Biochemist: The target is a bacterial DUF1918 domain-containing protein.

Target sequence: MRVGTKVEVRSRFDGSWSGGFALESEERDEAGRIVGRRVRRLSDGMVLPAVFDVGDVRRAEDRKHTWWHGTG

Starting minibinder: SRRAYERLIEYIARYAVRNFGFSGRQRRIKRRMRRLLKRNPNPRIGFEEVLEEFIEFIAIKIGRRADARKLEKFIEALEELIKELQ

Structural biologist: Every structure and binding outcome here is computed rather than measured.

Biochemist: Is E53S on the binder neutral for binding when paired with F57T, that is, E53->S + F57->T?

Structural biologist: No, it's predicted to be very detrimental. On helix 3, S53 nestles against target R12 and F13, but T57 trades the ring's contacts with target F13 and D14 for a hydrogen bond to S11. That is probably a poor substitute for aromatic packing. The start remains the running best.

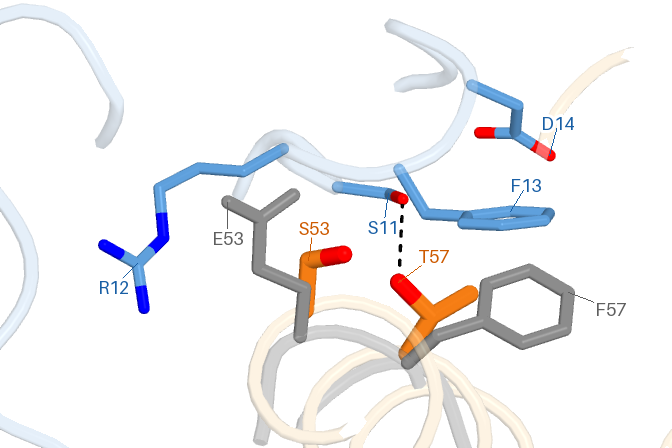
F57->T + E53->S, with old side chains gray, new ones orange, and target S11, R12, F13 and D14 blue. The close-ups each come from a single predicted structure, whose polar contacts are dashed; the text follows the consensus of the predictions, so the two can differ.

Biochemist: Would F54->Y + A68->S strengthen the binder's grip?

Structural biologist: No, the modelled grip weakens sharply. Binder F54 rests against target F13, whereas Y54 hardly reaches it, and binder L36 loses touch too. S68, on helix 4, only grazes target R41 and M46. Tyrosine's hydroxyl may suit the greasy surroundings of F13 poorly.

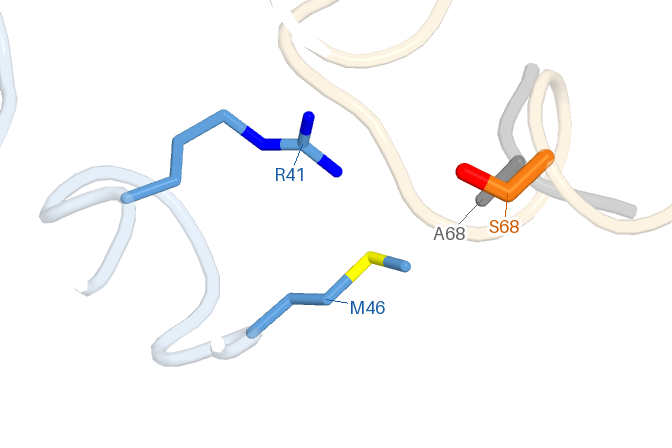
A68->S beside target R41 and M46.

Biochemist: So if I introduce E53->L + A59->Y, does binding go down?

Structural biologist: No, predicted binding goes up. Leucine settles against target R12 and F13, which glutamate only brushes. Tyrosine keeps position 59's backbone hydrogen bond to target R41 and adds packing against M46 and P49. Both plausibly bury more nonpolar surface, although binder I29 slips off F13. This becomes the running best.

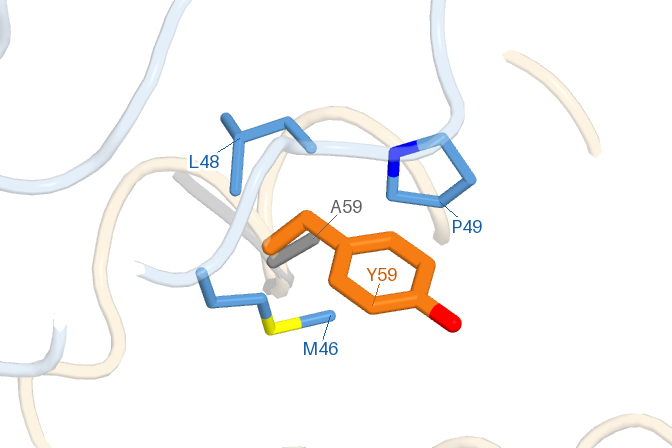
A59->Y near target M46, L48 and P49.

Biochemist: Would swapping the running best for its L53->V + F54->M variant improve our hit?

Structural biologist: No, it's a predicted setback. Valine still meets target R12 and F13, and methionine still meets F13, so the contacts don't explain it. A shorter side chain and a missing ring may simply fit less snugly.

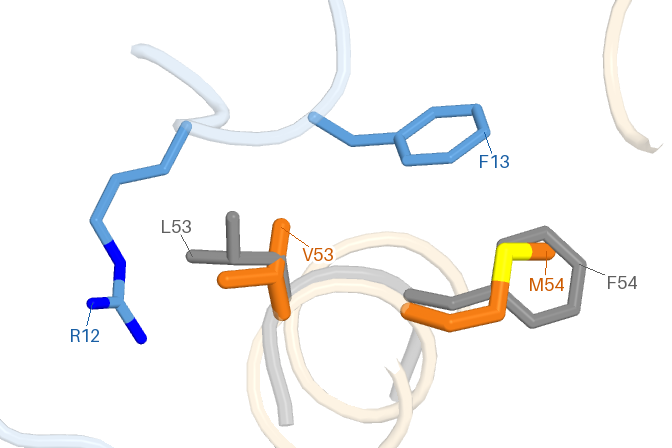
L53->V + F54->M with target R12 and F13.

Biochemist: Is binding lower or higher after E52->L + F57->I?

Structural biologist: Much lower, by prediction, and the binder can't be placed reliably. Its E52 only skims target R12, while its F57 lies against target F13 and D14, so I suspect the lost ring more.

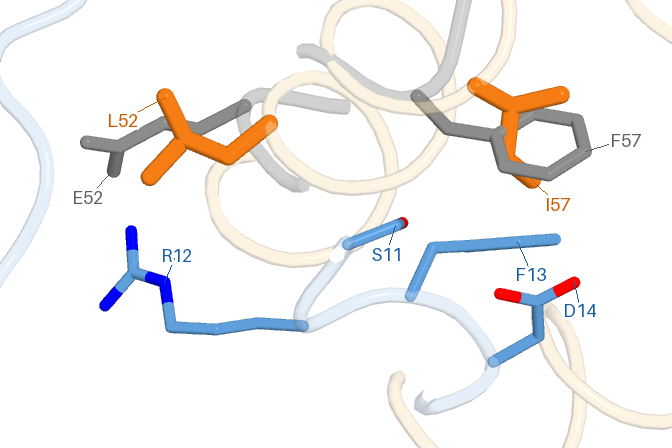
F57->I + E52->L laid onto the earlier design's pose, with target S11, R12, F13 and D14.

Biochemist: Compared with the running best, does R32->K + F54->W bind better?

Structural biologist: No, computed binding declines. Position 32, on helix 2, and position 54 touch target F13 before and after, leaving no obvious cause. Lysine keeps the positive charge, while tryptophan may be too bulky here.

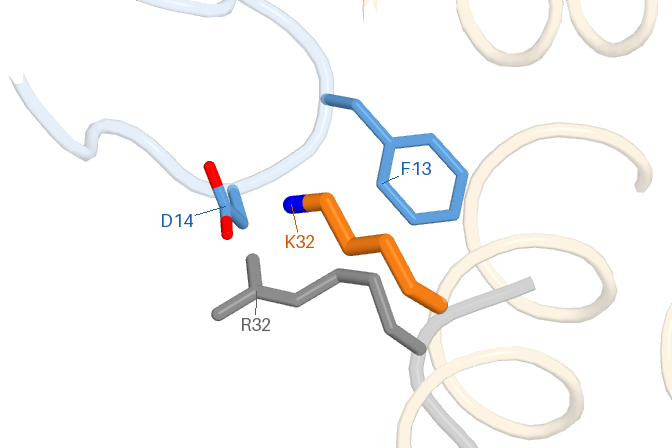
R32->K beside target F13 and D14.

Biochemist: Is L53->W + F57->M a neutral change?

Structural biologist: No, it's expected to be highly detrimental, and no trustworthy arrangement emerges. Binder L53 and F57 both press on target F13. Enlarging one while replacing the other's flat ring with a flexible chain could spoil that fit.

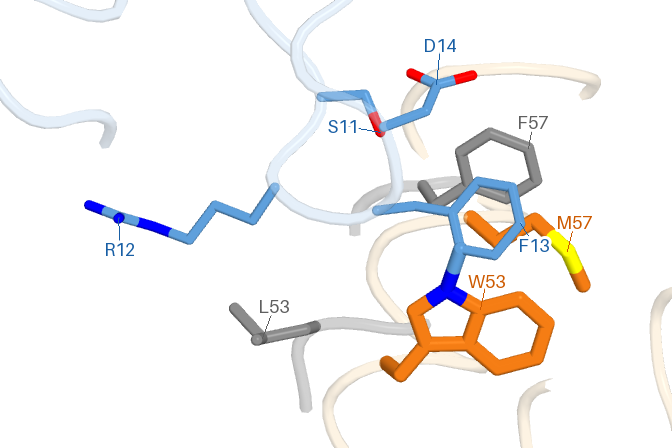
F57->M + L53->W with target S11, R12, F13 and D14.

Biochemist: Would G63->P + R65->S tighten the grip?

Structural biologist: No, modelled binding stays roughly where it is. Both binder loop positions keep their backbone hydrogen bonds, to target S43 and D44 respectively. Serine gives up arginine's packing against target D44 and M46, but its side chain still bonds to D44. Perhaps the backbone matters most here. Neither mutation is kept.

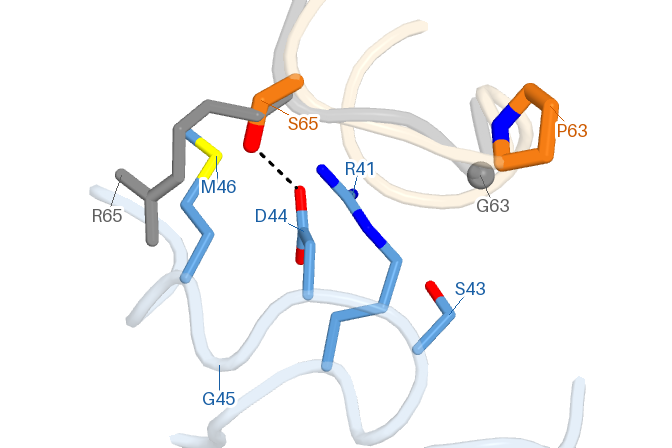
R65->S + G63->P near target R41, S43, D44 and M46.

Biochemist: If I introduce M33->D + I62->Y, does binding fall?

Structural biologist: Yes, it drops steeply in the prediction, with no dependable binding geometry. Binder M33 touches target F13, and burying a charge there is probably costly. Binder I62 bonds to target R41 through its backbone, and tyrosine might disturb that loop too.

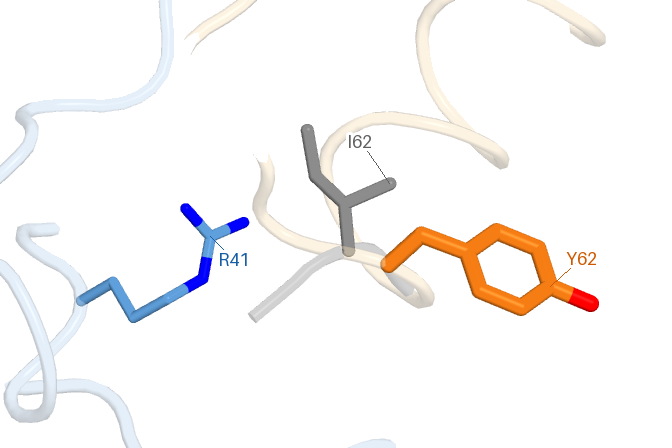
I62->Y beside target R41.

Biochemist: Would switching to R32->I + R65->S improve our hit?

Structural biologist: No, it's predicted to be a lateral move. Isoleucine keeps the contact with target F13 and adds D14, while serine loses arginine's bonds to target D44 and its packing. Gain and loss may cancel, and the running best stands.

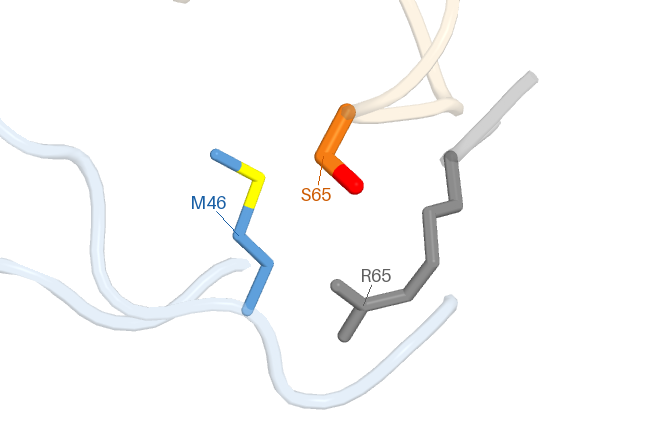
R65->S near target M46, with the old binder laid onto the new pose.

Biochemist: Is binding lower or higher after Y59->G + R64->E?

Structural biologist: Lower, as modelled. Glycine retains the backbone bond to target R41 but has no side chain to cover M46 and P49, and it tends to destabilize helices. Binder position 64 is marginal to the interface either way, so losing tyrosine seems the likelier cause.

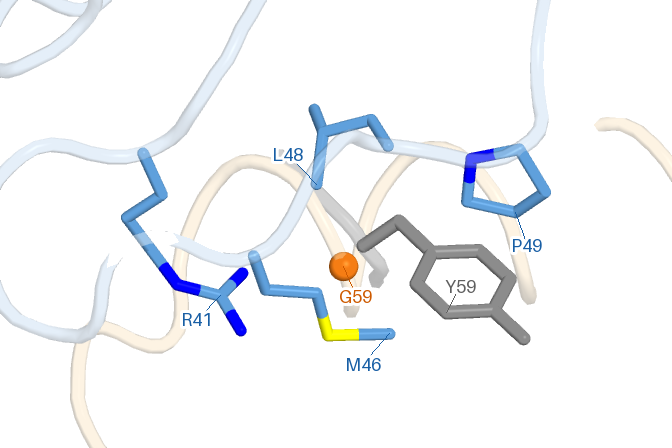
Y59->G with target R41, M46, L48 and P49.

Biochemist: Does F54->Y + E56->D improve on the running best?

Structural biologist: No, predicted binding declines badly, and the binder's placement is uncertain. Its E56 forms a salt bridge with target R12 and touches A50. Aspartate has the same charge but may lack the reach, and tyrosine again brings a hydroxyl to a position facing target F13.

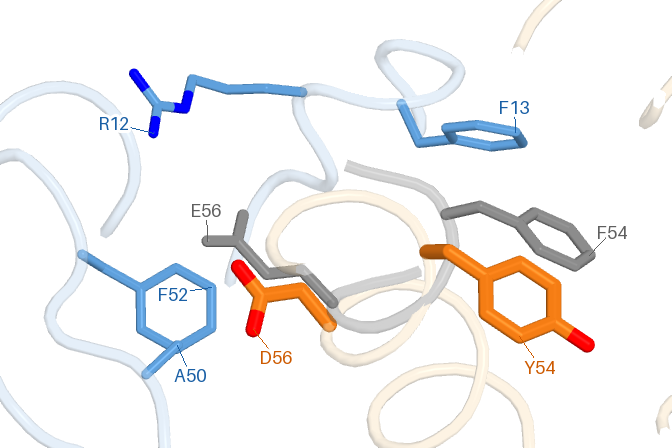
E56->D + F54->Y with target R12, F13, A50 and F52.

Biochemist: Is R28->H + R32->T neutral as far as binding goes?

Structural biologist: No, it's computed to be beneficial. On helix 2, R28 has no steady partner, whereas histidine touches and hydrogen-bonds to target D14. Threonine keeps target F13 and also reaches D14. Binder I29 regains F13, and binder E56 gains a bond to target R12's backbone while leaving A50. Fuller coverage of this target loop may explain the gain. Both mutations join the running best.

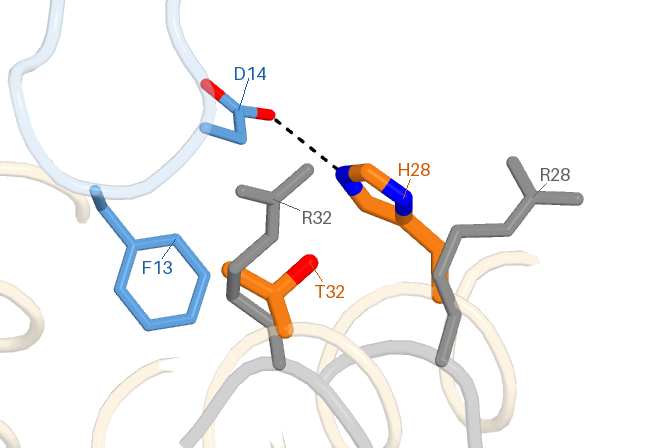
R32->T + R28->H beside target F13 and D14.

Biochemist: Would L36->V + F57->N strengthen the grip?

Structural biologist: No, the expected grip is far weaker, with no credible pose. Binder L36 and F57 both help enclose target F13. Shortening one and making the other polar probably undermines that hydrophobic pocket.

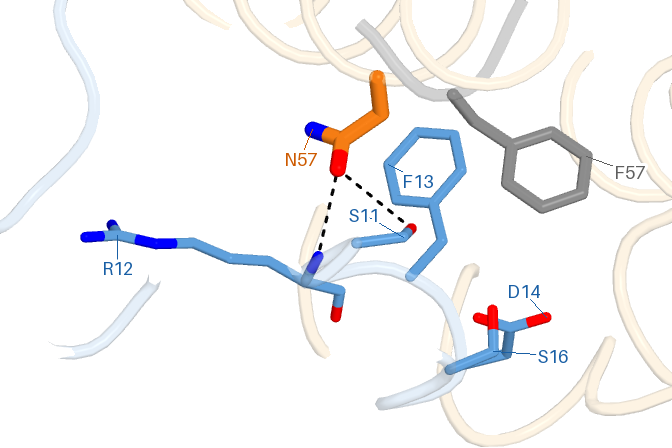
F57->N with target S11, R12, F13, D14 and S16.

Biochemist: And with I29->M + L36->D, does binding go down?

Structural biologist: Yes, predicted binding drops a long way. Methionine preserves position 29's contact with target F13, but aspartate loses leucine's, and binder E56 loses its bond to target R12's backbone. A charge in the pocket lining is the likelier culprit.

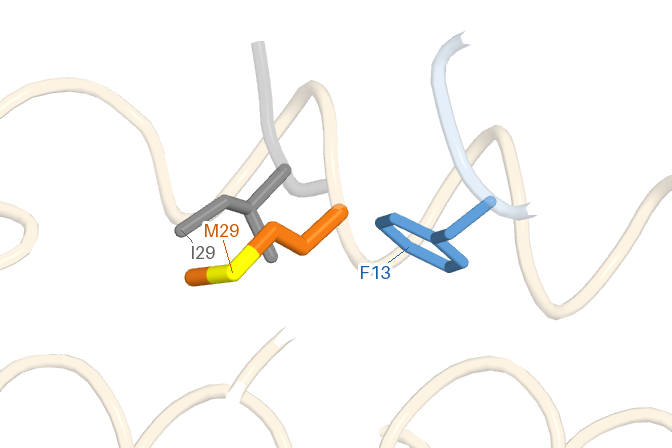
I29->M beside target F13.

Biochemist: Would replacing the running best with the Y59->W + I60->M variant be an improvement?

Structural biologist: No, it's a modelled setback. Tryptophan keeps target R41, M46 and P49 but misses L48, which tyrosine reaches in the running best. Methionine keeps target V9, S11 and F52 but exchanges F21 for R10. Either lost hydrophobic contact could matter.

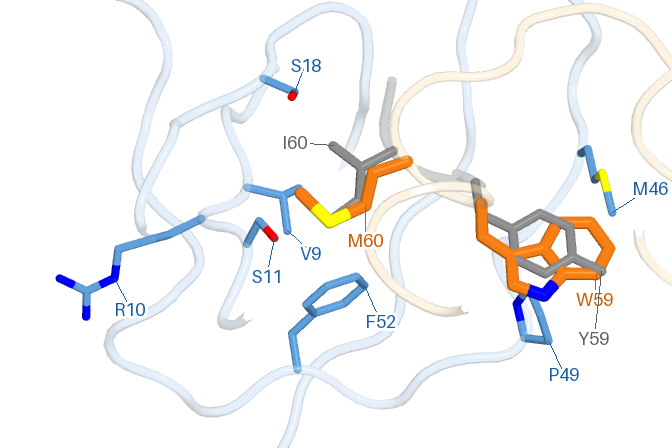
I60->M + Y59->W with target V9, R10, S11, M46, P49 and F52.

Biochemist: Which design comes out best across the rounds?

Structural biologist: The one carrying R28->H + R32->T + E53->L + A59->Y. It's predicted to bind far better than the start, with a confidently modelled interface.

Final sequence: SRRAYERLIEYIARYAVRNFGFSGRQRHIKRTMRRLLKRNPNPRIGFEEVLELFIEFIYIKIGRRADARKLEKFIEALEELIKELQ

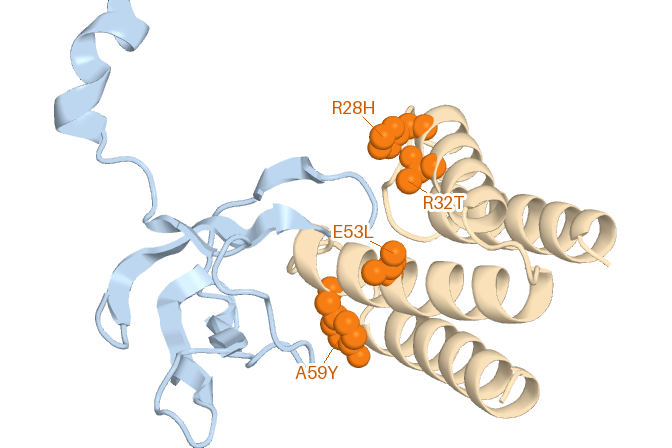
The whole final complex, with the target pale blue, the binder pale orange and side chains that differ from the start as orange spheres.

Biochemist: What does this target want from a binder?

Structural biologist: The predictions favor a hydrophobic pocket around target F13, lined by binder I29, M33, L36, L53, F54 and F57, with phenylalanine at both 54 and 57. At its edge, they favor polar side chains like binder H28 and T32 against target D14, and a glutamate at 56 to reach target R12.

Further along, they favor a branched nonpolar residue like binder I60 against target V9, F21 and F52, and an aromatic like binder Y59 over target M46, L48 and P49. Hydrogen bonds complete the modelled site, from binder K61 to target S16 and S18, and from the binder's backbone at 59 and 62 to target R41. Binder loop positions 63 and 65 look more tolerant.

Because the mutations come in pairs, each residue's share is an inference. Still, the predictions argue against stripping the side chain from 59, putting aspartate at 33 or 36, or replacing either phenylalanine around target F13.